# Design review: a minibinder against an HTH asnC-type domain-containing protein

The binder covers an exposed β-strand on its target, an HTH asnC-type domain-containing protein, along with the loop that follows and one face of a neighbouring helix. The strand offers backbone hydrogen bonds, while the helix presents a mix of nonpolar and polar side chains.

Target sequence: MLDETDRRLLTALQKNAHLTAQELGQQLNLSSSQAGRRRQRLEADGYIRGYHARLDPVRMGLNVQGFVQVHLGTHGPEHSASFARLMATRPEIVSVWTMTGDADYLLRVYCDDLPSLNRLIHDVLLPHQAVSRVHSQIVMDQLKQDGPLPT

Starting binder, 92 residues: GSVYELLFEEPVKVRAGSRLYRVTLRIYLETDRRTGAEAIRFTLDTERISPSGRVRKLQRLTLVGRSPEQTERALRIALEYMPSVIRSILAS

The two are predicted to dock like this:
């Protein structure tokens, strides 16, 4: 269970993941050892899932960000598992959600260019036996990056 | 809600073997009923038409321009994407 010191530690780490145990201790009024043990426990308990670099898509040549809604025509455990495996193979697909609305899945994708987006849809998604149709939108501007989670 | 007025529609039929596809660009004036604010909406639809005449909707790309700059970008995107769709059909 999170106490207030744990919440402050998580807030600090989301702002700067490079903080050392000493720096965390100073901010939280803890020894370096106490801060380190709390961080390690939060990692072991799964509150901290990992640490990752966040890249600039445009600098990486990923010029098209899209949201792709997939509608299944055939449902069932085997079809869902087969489609999930297909999606897992594609690095262009960075996020996948199951949806309660008209579409069965929402995908966030990054592609080099528009022909690449088309190839993902026409050569990978649409040929899958379970897929009936796809609706896509392209991000014009991303006004806010993925922000820290509230604690 | 919004009111949509169709400004432009251009269907293109593409045949790949026995399969017939229809790729259609549509452009709408979208007007917000409460504010009168205007936007330009683009849809690019891809459909497959079976030999029996049955139509299956495959893909829709939707783009909206809420400024002249965004409208120009959306049009450019639609005109770049459409040849890619047609090329994929012809290569299938």
């Amino acid at each position: 269970m999170l106490d207030e010191t744990d919440r402050r530690l998580l807030t600090a780490l989301q702002k700067n993941a490079h903080l050392t145990a000493q720096e965390l201790g100073q901010q939280l009024n803890l020894s370096s050892s106490q801060a380190g043990r709390r961080r390690q426990r939060l990692e072991a308990d799964g509150y901290i899932r990992g640490y990752h670099a966040r890249l600039d898509p445009v600098r990486m040549g990923l010029n098209v960000q899209g949201f792709v809604q997939v509608h299944l025509g055939t449902h069932g455990p085997e079809h869902s598992a087969s489609f999930a495996r297909l999606m897992a193979t594609r690095p262009e697909i960075v996020s996948v959600w199951t949806m309660t609305g008209d579409a069965d899945y929402l995908l966030r994708v990054y592609c080099d260019d528009l022909p690449s987006l088309n190839r993902l849809i026409h050569d990978v998604l649409l040929p899958h036996q379970a897929v009936s149709r796809v609706h896509s939108q392209i991000v014009m501007d991303q006004l806010k990056q993925d922000g820290p989670l509230p604690t | 809600g919004s009111v949509y007025e169709l400004l432009f529609e251009e269907p293109v039929k593409v045949r790949a073997g026995s399969r017939l596809y229809r790729v259609t660009l549509r452009i709408y004036l979208e007007t917000d009923r409460r504010t009168g604010a205007e936007a330009i909406r683009f849809t690019l639809d891809t459909e497959r038409i079976s030999p029996s005449g049955r139509v299956r909707k495959l893909q829709r790309l939707t783009l909206v321009g809420r400024s002249p700059e965004q409208t120009e970008r959306a049009l450019r995107i639609a005109l770049e994407y459409m040849p890619s769709v047609i090329r994929s059909i012809l290569a299938s």

At the start, the binder's fourth strand pairs with target Val134 and Ser136. The binder's helix lies across target Leu114, Pro115, Leu117, Asn118 and His122, and also reaches Met140 and Asp141 in the loop.

Each round applies one or more swaps to the reference, meaning the best design so far. All structures and outcomes here are computed predictions, with no experimental check.

## The binder's helix and pairing strand

Round 1 tries p.Val85Arg, which is predicted to underperform the reference by a wide margin. Val85, on the binder's helix, only grazes target Asn118. Arginine lies against target Asn118 and His122 and hydrogen-bonds to the histidine. Contacts also appear elsewhere, but binder Tyr81 loses target Leu117 and binder Ser84 loses its hold on Asn118. The long, charged side chain may unsettle the way the helices meet.

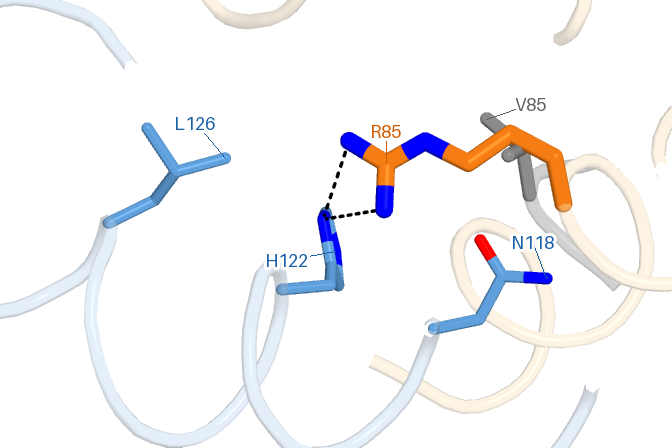
The p.Val85Arg swap, with the old side chain in gray, the new one in orange, and target Asn118, His122 and Leu126 in blue. The close-ups each come from a single predicted structure, whose polar contacts are dashed; the text follows the consensus of the predictions, so the two can differ.

Round 2 is p.Lys57Thr/p.Leu58Pro, and the prediction, in a word, is worse. Position 57 of the binder's strand has little target contact either way. Pro58 keeps the backbone bond to target Val134 but gives up leucine's contact with Leu126, and binder Arg56 stops bonding to the backbone of target Val131 and Ser132. Proline may distort this end of the strand, though neither swap is tested alone.

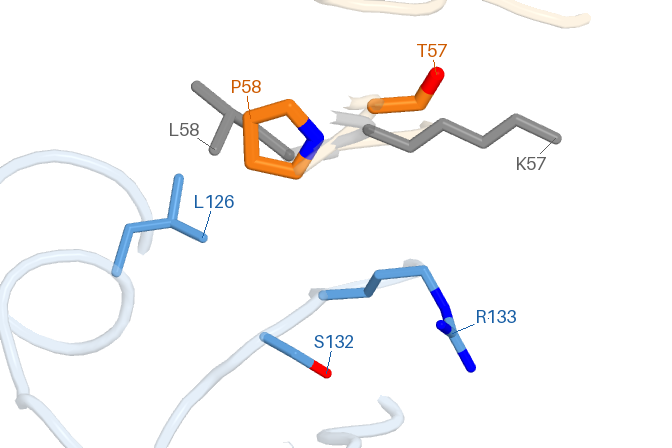
The p.Lys57Thr/p.Leu58Pro swaps beside target Leu126, Ser132 and Arg133.

In round 3, with the reference as baseline, p.Gln59Tyr/p.Val85Arg sharply lowers predicted affinity. On the binder's strand, Gln59 touches target Ile121, whereas tyrosine also reaches His122, Val134 and Ser136, hydrogen-bonding to the serine. Binder Arg85 again bonds to target His122, and binder Tyr81 and Ser84 again lose packing against target Leu117 and Asn118, respectively. The resemblance to round 1 points to arginine as the likely cause.

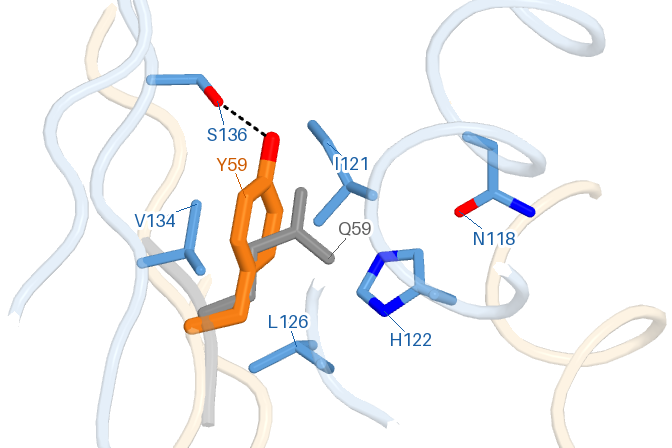
The p.Gln59Tyr swap among target Asn118, Ile121, His122, Leu126, Val134 and Ser136.

In round 4, one would expect the p.Ile77Thr/p.Glu80Phe variant to bind more weakly than the reference. Both of these binder helix positions start against target Leu114. Threonine keeps that contact with less nonpolar surface, while phenylalanine, despite its size, hardly reaches the leucine. Poorer cover of Leu114 is a plausible cause, and either swap could contribute.

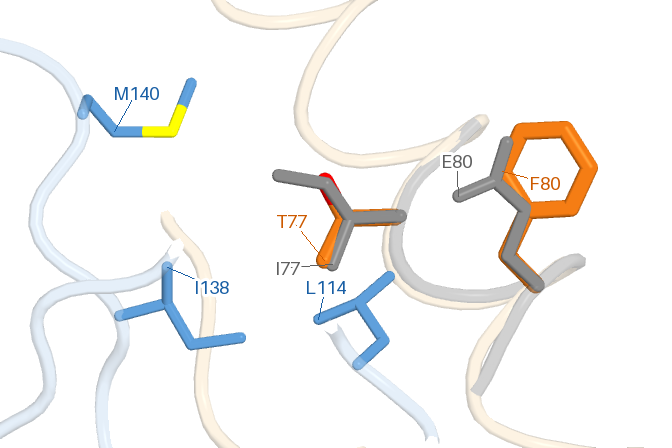
The p.Ile77Thr/p.Glu80Phe swaps near target Leu114, Ile138 and Met140.

Under p.Tyr81Arg, in round 5, predicted affinity goes down steeply. Tyr81 on the binder's helix rests against target Leu114, Leu117 and Asn118. The arginine variant cannot be placed reliably on the target, so its contacts are unknown. Putting a charge where an aromatic ring covers leucines is probably costly.

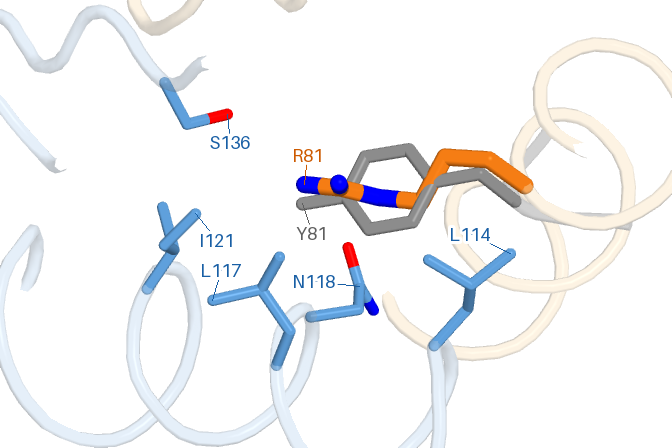
The p.Tyr81Arg swap with target Leu114, Leu117, Asn118, Ile121 and Ser136.

Round 6 tries p.Ser84Gln, which matches the reference in the predictions. Like serine at this binder helix position, glutamine touches target Pro115 and Asn118 and bonds to Asn118 through its backbone. Binder Arg56 loses its bond to target Ser132 at no evident cost. The longer polar side chain finds no new partner, and the swap is not kept.

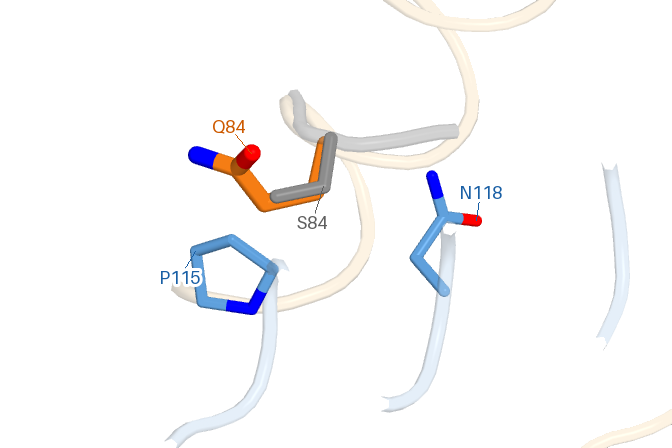
The p.Ser84Gln swap beside target Pro115 and Asn118.

Round 7 is p.Thr62Arg/p.Glu80Trp, and the computed verdict is much worse. Thr62 on the binder's strand both touches and hydrogen-bonds to target His135. Arginine retains only the backbone pairing with target Ser136, and neighbouring binder Leu63 loses target Ile138. On the helix, Trp80 contacts target Leu114 as glutamate does. The lost contacts suggest that the trouble lies in the strand, although tryptophan may share the blame.

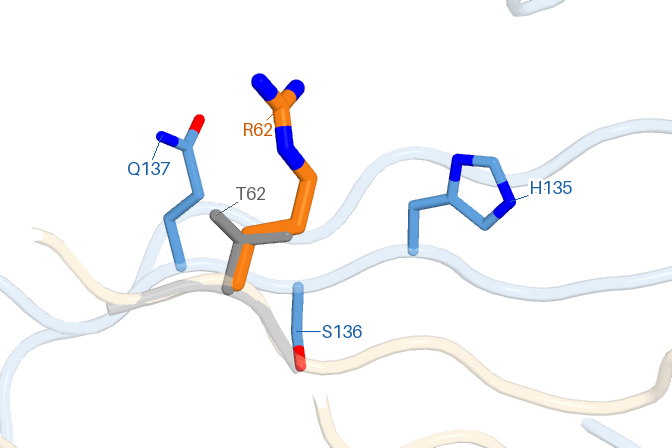
The p.Thr62Arg swap opposite target His135, Ser136 and Gln137.

In round 8, p.Lys57Pro keeps predicted affinity at the reference's baseline. Binder Lys57 just brushes target Ser132 and Arg133, while proline settles against Arg133. Proline is thus tolerated here, perhaps because position 57 lies just outside the backbone pairing with the target. The swap is not carried forward.

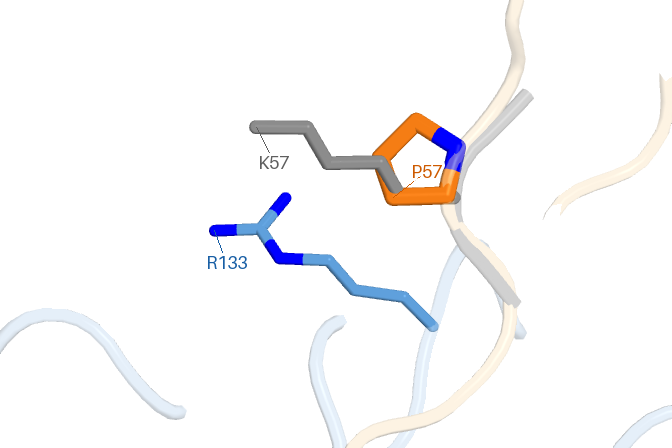
The p.Lys57Pro swap next to target Arg133.

## The binder's helix over target Leu114 and Asn118

In round 9, the p.Arg73Ile/p.Tyr81Gln variant is expected to bind far more weakly than the reference. Binder Arg73 lies against target Met140, bonds to its backbone and forms a salt bridge with Asp141; isoleucine merely skims Met140. Binder Gln81 keeps target Leu114 but loses Leu117 and Asn118, and binder Ser84 no longer packs against Asn118. Both sites shed contacts, so the loss cannot be assigned to one.

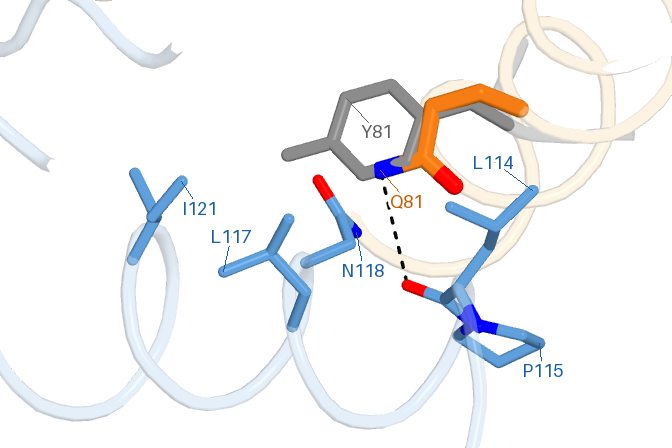
The p.Tyr81Gln swap among target Leu114, Pro115, Leu117, Asn118 and Ile121.

Under p.Tyr81Asn, in round 10, modelled affinity falls sharply. Asparagine still touches target Leu114 and adds a hydrogen bond to Asn118, but lacks tyrosine's packing against Leu117 and Asn118. Binder Ser84 also loses its packing against Asn118. A new hydrogen bond apparently cannot replace the cover of a large, mostly nonpolar side chain.

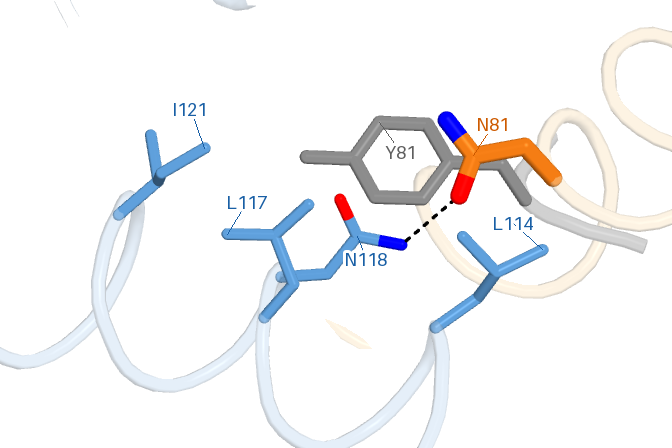
The p.Tyr81Asn swap with target Leu114, Leu117, Asn118 and Ile121.

Round 11 tries p.Ser84Leu, which is predicted to outperform the reference. Leucine preserves serine's contacts with target Pro115 and Asn118, including the backbone hydrogen bond, and extends to Leu114. The gain comes even though binder Arg56, Leu58 and Gln59 lose contacts with target Ser132, Leu126 and Ile121, respectively. Since glutamine at position 84 is neutral, the benefit probably reflects nonpolar surface more than length. This design becomes the reference.

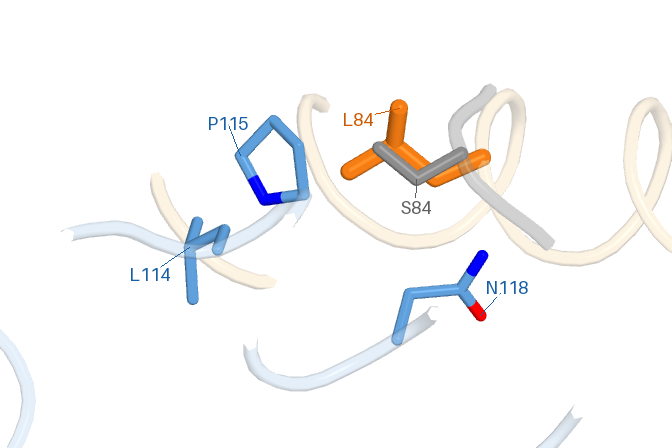
The p.Ser84Leu swap beside target Leu114, Pro115 and Asn118.

## The periphery and the face of the target helix

Round 12 is p.Glu10Asp, and the prediction, in a word, is neutral. Position 10 sits on the binder's first strand, where neither residue makes lasting contact with the target. Shortening the side chain while keeping its charge seems to matter little, and the reference stands.

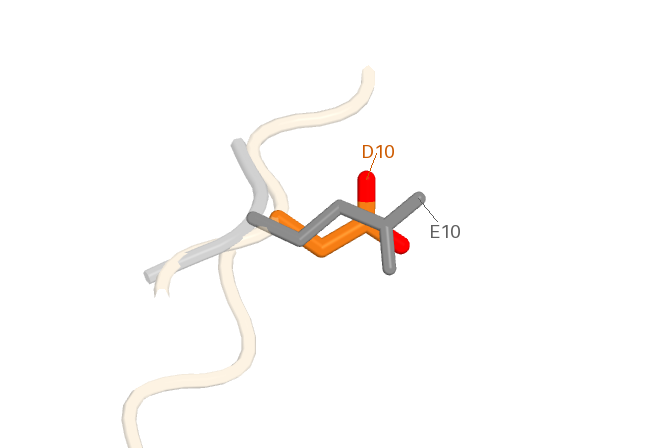
The p.Glu10Asp swap, with no target residue near enough to draw.

In round 13, p.Pro68Glu/p.Tyr81Met leaves computed affinity level with the reference. Position 68 of the binder's helix has no persistent target contact before or after. Met81 rests on target Leu114 and Asn118, as Tyr81 does in the current reference. This suggests that a long nonpolar side chain can stand in for the ring, at least alongside binder Leu84. The pair is not adopted.

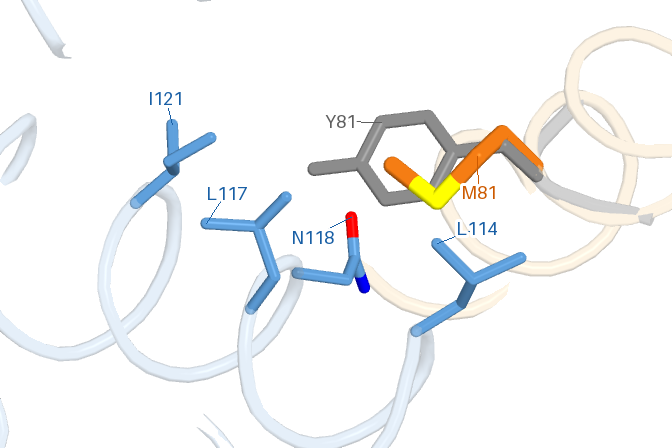
The p.Tyr81Met swap with target Leu114, Leu117, Asn118 and Ile121.

In round 14, one would expect the p.Lys57Arg variant to bind about as tightly as the reference. Either residue on the binder's strand puts a positive charge near target Arg133, so any repulsion presumably remains. Lysine stays.

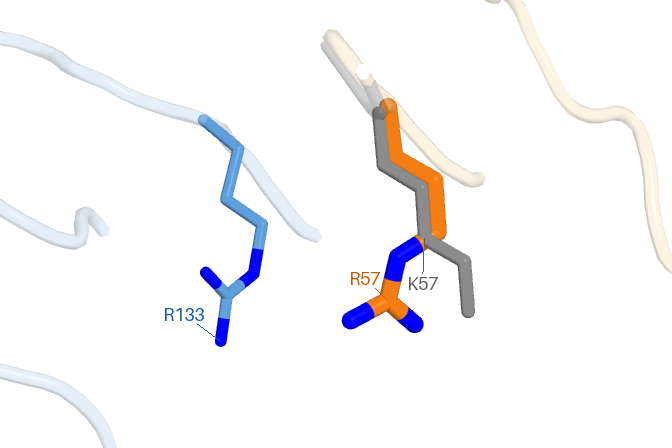
The p.Lys57Arg swap next to target Arg133.

Under p.Gln59Tyr/p.Tyr81Met, in round 15, predicted affinity goes up. In the reference, binder Gln59 hydrogen-bonds to target His122 and touches Val134. Tyrosine spans the target's helix and strand, lying against Ile121, His122, Val134 and Ser136 and bonding to Ser136. Binder Met81 maintains the contacts with target Leu114 and Asn118. Given round 13, Tyr59 is the likelier source of the gain, with Arg85 perhaps masking it in round 3, but it is never tested alone. Both swaps enter the reference.

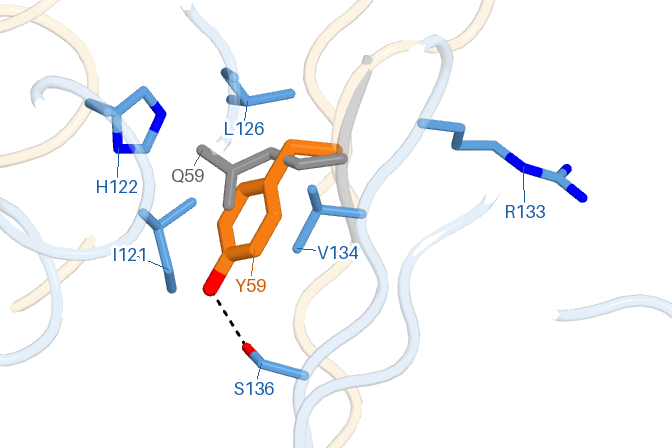
The p.Gln59Tyr swap among target Ile121, His122, Leu126, Arg133, Val134 and Ser136.

Round 16 tries p.Leu84Ile, which is predicted to underperform the new reference. Isoleucine still touches target Leu114, Pro115 and Asn118, but the hydrogen bond from its backbone to Asn118 is gone. Binder Arg56 gains a bond to the backbone of target Val131, which does not make up the difference. Isoleucine branches close to the backbone and may fit this helical position less well. Leucine stays.

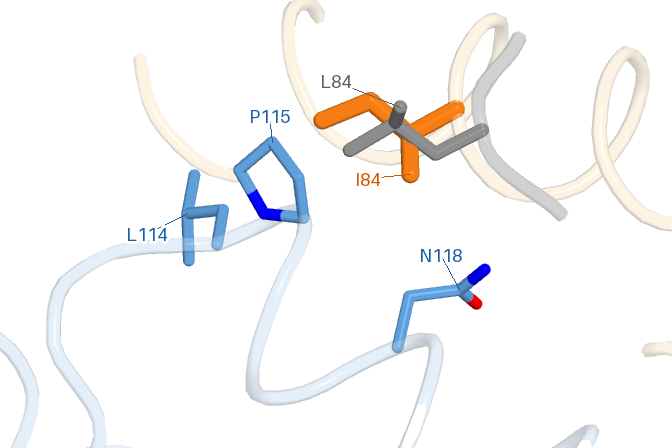
The p.Leu84Ile swap beside target Leu114, Pro115 and Asn118.

## The whole interface

The best design carries p.Gln59Tyr/p.Tyr81Met/p.Ser84Leu. It is predicted to be far better than the starting binder, and its interface is modelled with confidence.

Final binder: GSVYELLFEEPVKVRAGSRLYRVTLRIYLETDRRTGAEAIRFTLDTERISPSGRVRKLYRLTLVGRSPEQTERALRIALEMMPLVIRSILAS

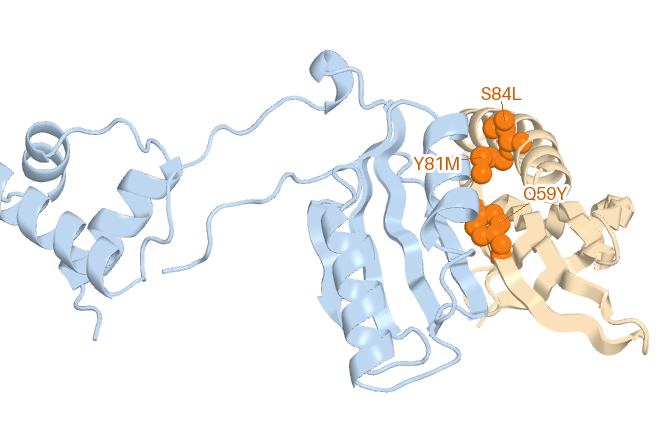
The final complex, with the target in pale blue, the binder in pale orange, and side chains that differ from the start as orange spheres.

The predictions favor a binder strand whose backbone, at positions 58, 60 and 62, pairs with target Val134 and Ser136. Along it, Thr62 engages target His135, Leu61 and Leu63 cover target Ile138, and Tyr59 supplies a ring and hydroxyl that bridge the target's helix and strand.

On the binder's helix, they favor nonpolar cover around target Leu114: isoleucine at 77, methionine or tyrosine at 81, and leucine at 84, the only swap shown to help by itself. Polar contacts flank this patch, with binder Arg73 bonding to the backbone of target Met140 and binder Ser88 to target Asn118. A compact valine suits binder position 85, beside target His122.

The predictions argue against arginine at binder position 85, arginine or asparagine at 81, and isoleucine in place of Leu84. Binder Pro58, Arg62, Ile73, Thr77, Gln81 and aromatic residues at 80 are also suspect, though each appears only in a paired swap. Single swaps at 10 and 57 change little. Overall, the predictions favor well-fitted nonpolar packing that leaves the strand pairing intact, and an added hydrogen bond does not appear to compensate when that packing is lost.